# Reading a nanobody interface, mutation by mutation

Our target is an AraC-type arabinose-binding/dimerisation domain-containing protein from Pseudomonadota.

Here is its sequence: MDMTTTFIKTGECARIAVPGAGEAAEVLNEALCGAKNVRGKLHWLSAGDRLQAQAPAGGHELVYLMEGDGVISLNGKDYDVKRGAGVYLGPNEAASIRPVDGALKLFHLSVPEVRD

And here is our starting nanobody: AVQLQASGGGFVQPGGSLRLSCAASGFTSSIITIGWFRQAPGKEREFVSAIFWIFGFTYYADSVKGRFTISRDNSKNTVYLQMNSLRAEDTATYYCARSRIFYFDGGLPEEFVDVWGQGTQVTVSS

A model of the two together, with the target as the first chain:
């Protein structure tokens, strides 16, 4: 089986409005690059928007702040974070992320069940 | 629930060495940043060293650079702190700590710690 490299032009991925959670675009999935066990999304949040992230049983998620400053709420506690921060969620863990004094651009990676 | 078990403390002469271990157990989530803090009697707890697990990036307080080395063993979910050229001022209780919130370029802020291990005593004395 030959290895195939795929370039993904994230600016050409469709941006879909998500009420209460700004806009999102899938930038990593099976259709774009053949990846069956990961999904990557960009999210654009404005004031009042929140991203809710929930790792399923057996799954893992990462959210990374590409642009802007925000608040990560995790286990009932708020953490003030700057651009460049990330949070990693194990199975059944949840967090929400919201902007502080501006907009956020987030990368959201989901890895369903990890088998070793 | 994630638990951290620190071990390897003891008595050592100035100039000596010790290796601390921090074993992580009870995993339903990945270890992202794990490291060490220390607290001497009558002083505030201070950062010592941390490692960003996935890429192995290491961070050190200025007071220990060149003398301490942090490393990991992925197969055992264990972090080691090799402490060389020990001095009296290294005497403290050493605590292992973990955070799920991270910066790729910046250690382990104490306010982000969500799991603390029990302390292990290091005493450097003649």
């Amino acid at each position: 089986m030959d290895m195939t490299t795929t370039f993904i032009k994230t600016g050409e991925c469709a941006r879909i409005a998500v009420p209460g959670a700004g806009e999102a675009a899938e930038v990593l999935n099976e259709a774009l690059c053949g990846a069956k066990n990961v999904r990557g999304k960009l999210h654009w949040l404005s004031a009042g928007d929140r991203l809710q992230a929930q790792a399923p049983a057996g799954g893992h998620e990462l959210v990374y702040l590409m642009e802007g400053d925000g608040v990560i709420s995790l286990n009932g506690k708020d953490y003030d974070v700057k651009r460049g921060a990330g949070v990693y969620l194990g199975p059944n863990e949840a967090a929400s992320i919201r902007p502080v004094d501006g907009a956020l651009k987030l990368f959201h990676l989901s890895v369903p069940e990890v088998r070793d | 629930a994630v638990q951290l078990q620190a071990s390897g403390g003891g008595f050592v002469q100035p100039g000596g060495s010790l290796r601390l271990s921090c074993a992580a157990s009870g995993f339903t989530s990945s270890i992202i940043t794990i490291g060490w803090f220390r607290q001497a009697p009558g002083k505030e707890r201070e950062f010592v060293s941390a490692i960003f697990w996935i890429f192995g990036f290491t961070y050190y307080a200025d007071s220990v650079k060149g003398r301490f080395t942090i490393s990991r063993d992925n197969s055992k979910n264990t972090v080691y702190l090799q402490m060389n050229s020990l001095r009296a001022e290294d005497t403290a209780t050493y605590y292992c700590a973990r955070s799920r919130i991270f910066y790729f370029d910046g250690g382990l802020p104490e306010e982000f710690v969500d799991v603390w291990g029990q302390g292990t005593q290091v005493t450097v004395s003649s």

Every structure and binding effect we discuss is computed rather than measured.

## 1. F102M and F104R

We begin in the binder's CDR3 loop, with F102M and F104R. Versus the starting design, our reference, this variant is predicted to be much the weaker binder. Originally, F102 rests against target L62, G86 and V87 and shares a backbone hydrogen bond with G86, while F104 touches target Y64. The variant cannot be placed reliably on the target, and we cannot blame either mutation alone. We keep neither.

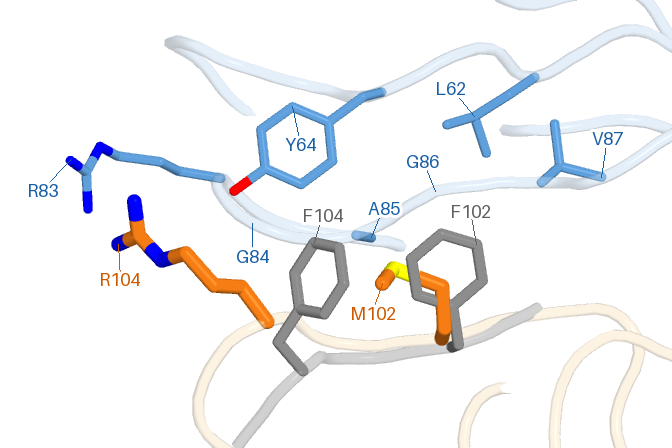
F102M and F104R near target L62, Y64 and G86, with old side chains gray, new ones orange and target residues blue. These views use one predicted model apiece and draw its polar contacts as dashes; the description keeps to bonds found in a majority of the models.

## 2. I32L

With I32L in CDR1, the binder is expected to bind much as before. Leucine lies against target Y88 just as isoleucine does, which makes sense for equally sized hydrophobic side chains. The reference stands.

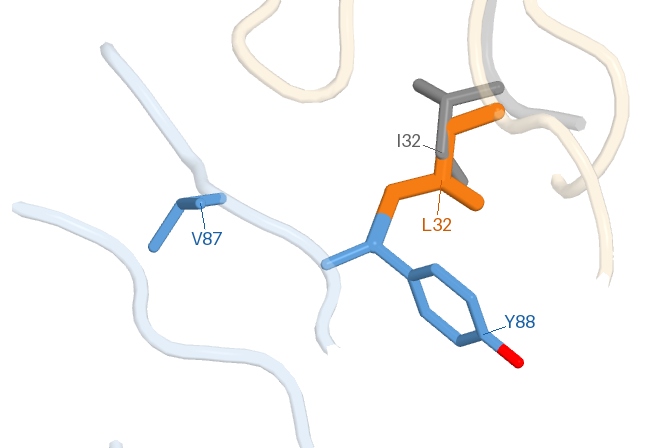
I32L beside target V87 and Y88.

## 3. F102S and Y103N

What F102S and Y103N do to predicted binding is reduce it. In the reference, F102 covers a hydrophobic patch, and Y103 lies along target K82, G84 and A85, hydrogen bonding to the K82 backbone. With small polar residues here, no dependable arrangement emerges. Lost aromatic surface is a plausible cause, and we discard the pair.

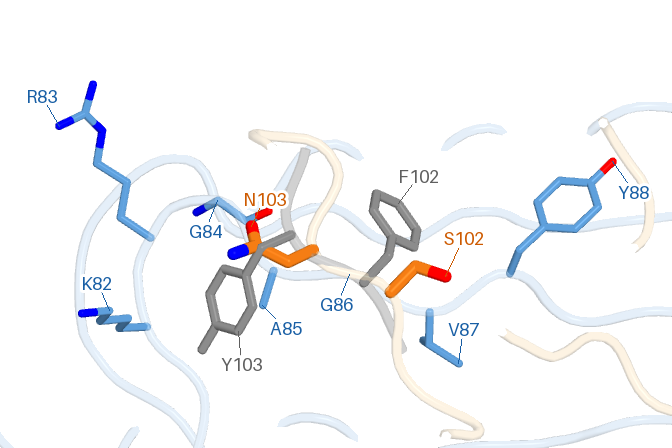
F102S and Y103N along target residues K82 to Y88.

## 4. T28L and I32L

We set T28L with I32L against the reference, and modelled binding is indistinguishable. In CDR1, position 28 has no lasting target contact before or after, and this time L32 lacks steady contact with target Y88. That contact seems dispensable. We leave both mutations behind.

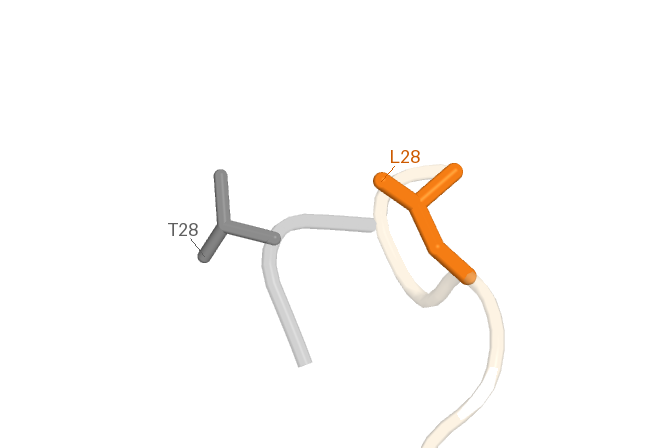
T28L, with the old binder laid onto the new pose and no target residue close enough to draw.

## 5. I34M and F112W

Under I34M and F112W, predicted binding is improved, giving us a new reference. Position 34, in CDR1, stays off the interface. In CDR3, tryptophan keeps phenylalanine's contacts with target Y79 and V81, reaches A85, and hydrogen bonds to the D80 backbone. Its larger ring and NH donor could explain the gain, though this step does not separate the mutations.

Nearby, binder F102 picks up target Y64, binder F104 gains a backbone hydrogen bond with target G84, and binder Y103 loses its bond to target K82.

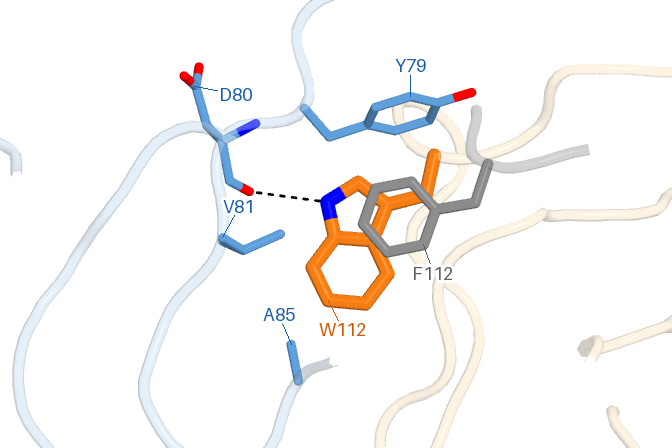
F112W beside target Y79, D80, V81 and A85.

## 6. F104N

Versus the reference, F104N is predicted to be an equally good binder. Asparagine preserves the contact with target Y64 and the backbone bond to G84, while adding a hydrogen bond to Y64 and packing against G84. Elsewhere, binder I54 meets target Y88 as binder S29 leaves it, and binder D114 meets target K77. These changes may offset losing the ring. We stay with F104.

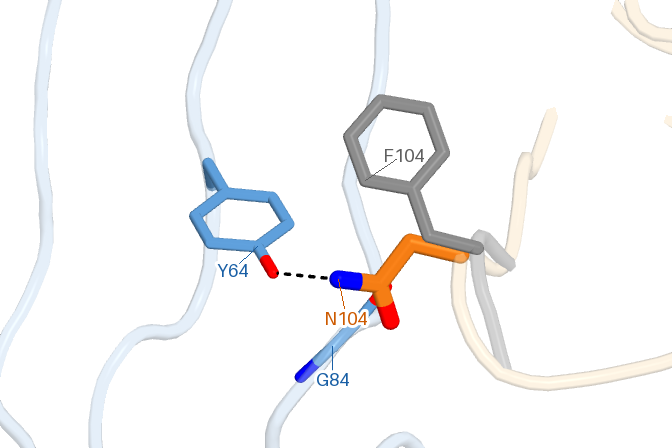
F104N beside target Y64 and G84.

## 7. D105G

Given D105G in CDR3, the binder is expected to bind more readily. Aspartate only grazes target R83 and G84, glycine makes no persistent contact, and binder S29 loses touch with target Y88. So the contacts don't explain the gain; perhaps glycine's flexibility eases the loop's shape. G105 joins the reference.

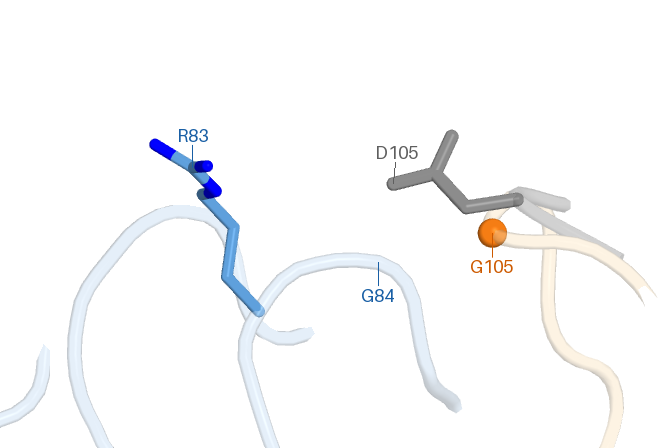
D105G near target R83 and G84.

## 8. W112F

What W112F does to computed binding is reduce it sharply. Tryptophan touches target Y79 and V81 and bonds to the D80 backbone, whereas phenylalanine holds only V81. Binder E111 also loses its backbone hydrogen bond to target K77. Because M34 stays in place, we now have direct evidence that the tryptophan matters, and we retain it.

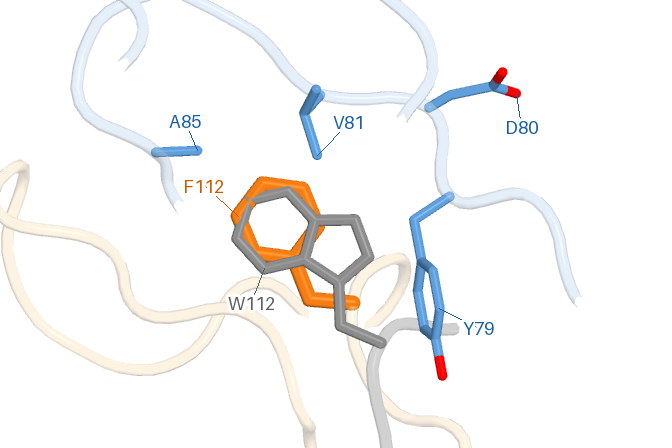
W112F beside target Y79, D80, V81 and A85.

## 9. F102P

We set F102P against the reference, and its predicted binding is far inferior. F102 contacts target L62, Y64, G86 and V87, with a backbone hydrogen bond to G86; the variant has no trustworthy placement. Proline lacks both the aromatic ring and a backbone NH, so it may disrupt packing and backbone pairing together. F102 stays.

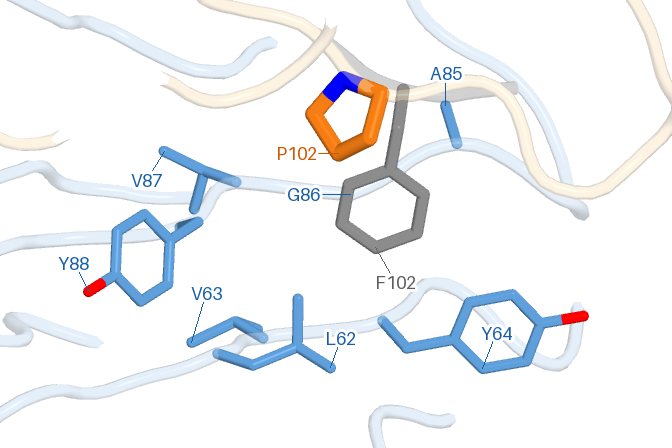
F102P among target L62, Y64, G86 and V87.

## 10. F102N and W112K

Under F102N and W112K, modelled binding is severely impaired. We remove the ring that covers target L62 and V87 along with the one covering target Y79 and V81, and the complex becomes too uncertain to read. Polar and charged replacements probably suit these patches poorly, though we cannot divide the blame. The reference is unchanged.

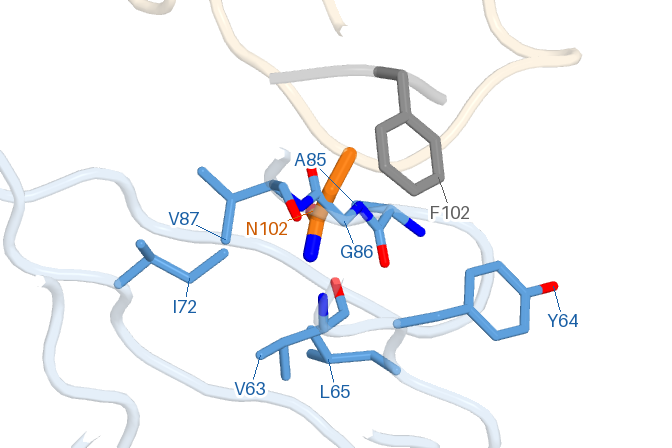
F102N, with the variant laid onto the earlier design's pose, near target Y64, G86 and V87.

## 11. Y103A

Versus the reference, Y103A is predicted to be the weaker binder. Tyrosine spans target K82, G84 and A85, while alanine reaches only A85. A methyl group is apparently too small to cover this stretch, so we keep Y103.

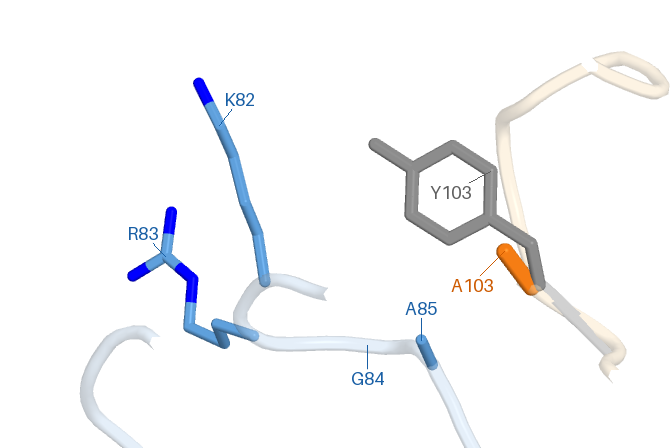
Y103A along target residues K82 to A85.

## 12. D114P

With D114P in CDR3, the binder is expected to bind far less readily. Aspartate merely brushes target Y79, and proline brushes K77 and Y79, which explains little. But binder E111 loses its backbone bond to target K77, suggesting that proline distorts the loop. We set it aside.

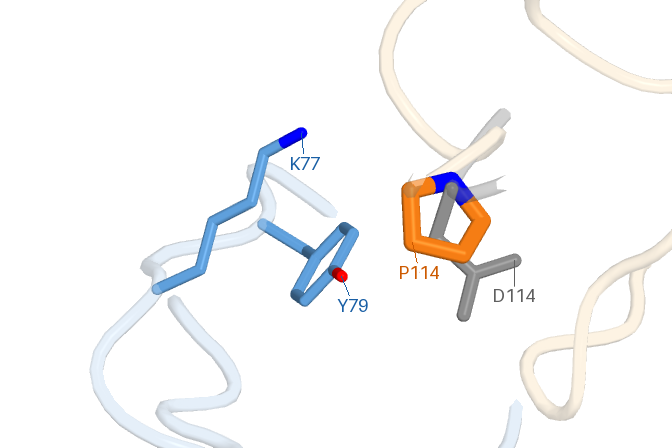
D114P near target K77 and Y79.

## 13. D114M

What D114M does to predicted binding is weaken it. Methionine makes fuller contact than aspartate, settling against target L74 and Y79. Yet binder W112 loses target Y79, and binder E111 again loses its bond to target K77. The new packing may come at the expense of more useful interactions. D114 remains.

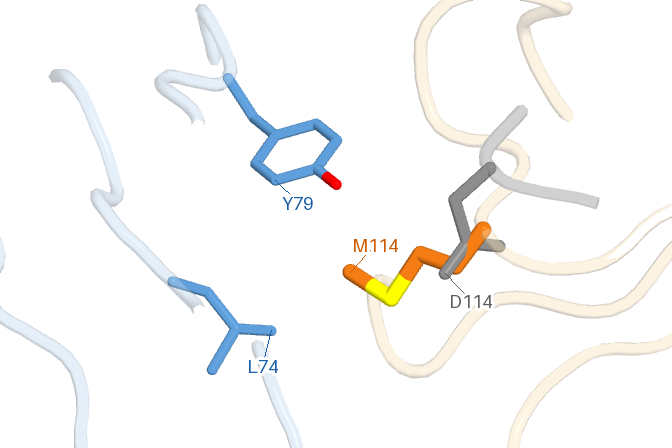
D114M beside target L74 and Y79.

## 14. I31W and F104Y

We set I31W with F104Y against the reference, and computed binding is superior. In CDR1, isoleucine touches target Y88, whereas the broader tryptophan bridges Y88 and L62; binder S29 also regains target Y88. At binder position 104, tyrosine keeps the backbone bond with target G84 and rests against G84 instead of Y64. Wider hydrophobic coverage may be what helps. Both mutations enter the reference.

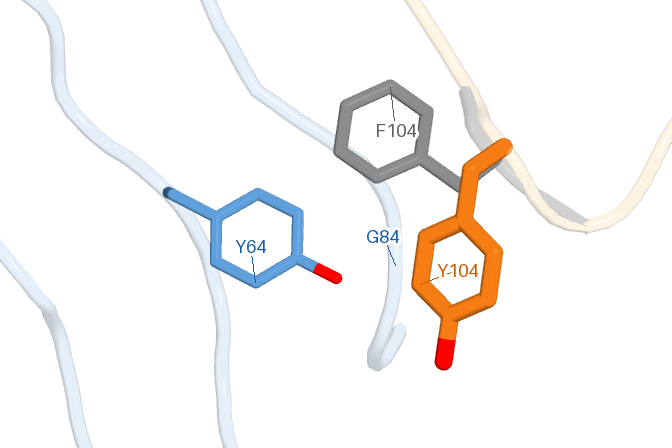
F104Y near target Y64 and G84.

## 15. W31I

Under W31I, predicted binding is impaired. Isoleucine holds target Y88 but gives up L62, although binder I101 gains target V87. With Y104 still present, this step isolates a benefit from W31, plausibly its longer reach. We keep the tryptophan.

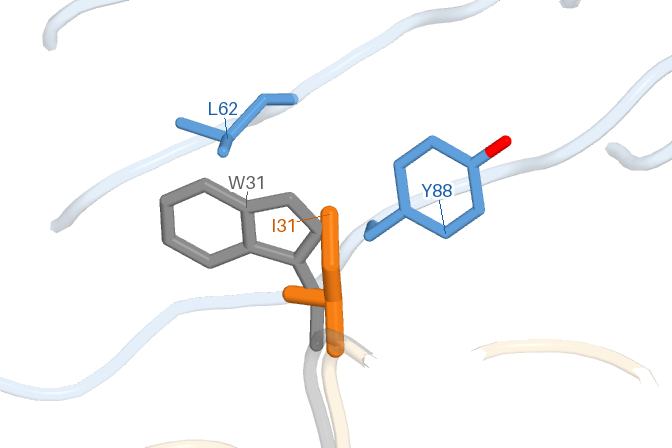
W31I beside target L62 and Y88.

## 16. I101L and V113E

Versus the reference, the CDR3 variant with I101L and V113E is predicted to be a far weaker binder. I101 sits against target I72, Y79 and V81; leucine touches Y79 and V87. V113 skims target K77, while glutamate finds no stable partner despite that lysine's positive charge.

Binder Y104 also stops packing against target G84, binder W112 leaves target Y79, and binder E111 loses its bond to target K77. Either mutation could be unsettling the loop, and we take neither.

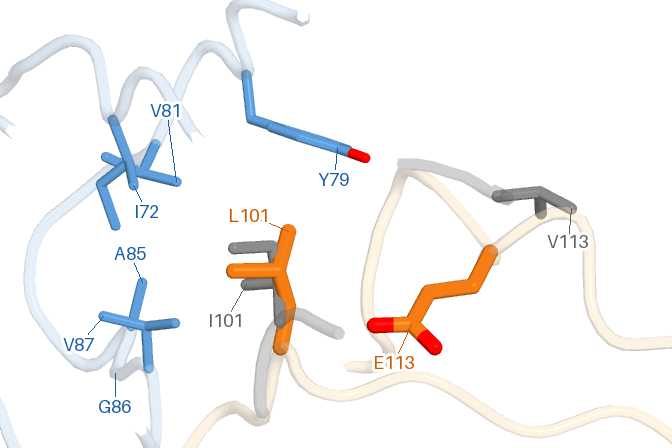
I101L and V113E with target I72, Y79, V81 and V87.

## What this target wants

Our best design is the reference from step 14, carrying I31W, I34M, F104Y, D105G and F112W, and it is predicted to bind far better than the start.

Here is its sequence: AVQLQASGGGFVQPGGSLRLSCAASGFTSSWITMGWFRQAPGKEREFVSAIFWIFGFTYYADSVKGRFTISRDNSKNTVYLQMNSLRAEDTATYYCARSRIFYYGGGLPEEWVDVWGQGTQVTVSS

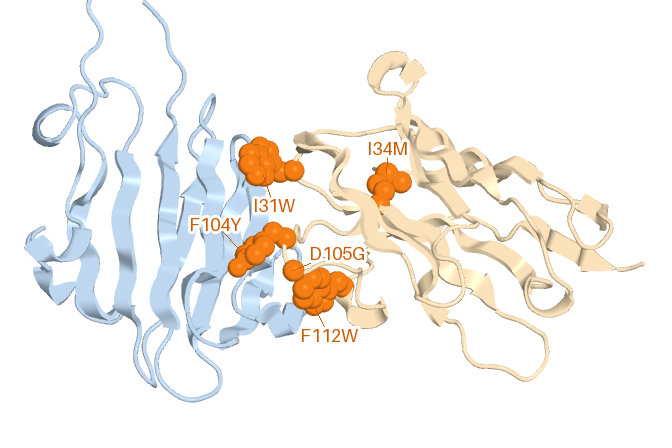
The whole final complex, with the target pale blue, the binder pale orange and side chains that differ from the start as orange spheres.

The predictions favor a CDR3 that lies along the target's strands, combining backbone hydrogen bonds with hydrophobic cover. In the confidently modelled final complex, binder R100 forms a salt bridge with target E93 and bonds to the Y88 backbone, while binder I101 packs against target I72, Y79 and V81. Binder F102 and Y104 pair their backbones with target G86 and G84.

For side chains, the predictions favor phenylalanine at binder position 102, tyrosine at 103, and tryptophans at 112, over target Y79 and V81, and at 31, across target L62 and Y88. They prefer glycine at binder position 105 and aspartate at 114, which ends up hydrogen bonded to target Y79. Binder positions 32 and 104 look more forgiving, and the separate value of M34 and Y104 is unknown.

Finally, the predictions argue against shrinking the aromatics at 31, 102, 103 or 112, against proline at 102 or 114, and against combining I101L with V113E. And as D114M suggests, they give us reason to be wary of a new contact that costs its neighbors theirs.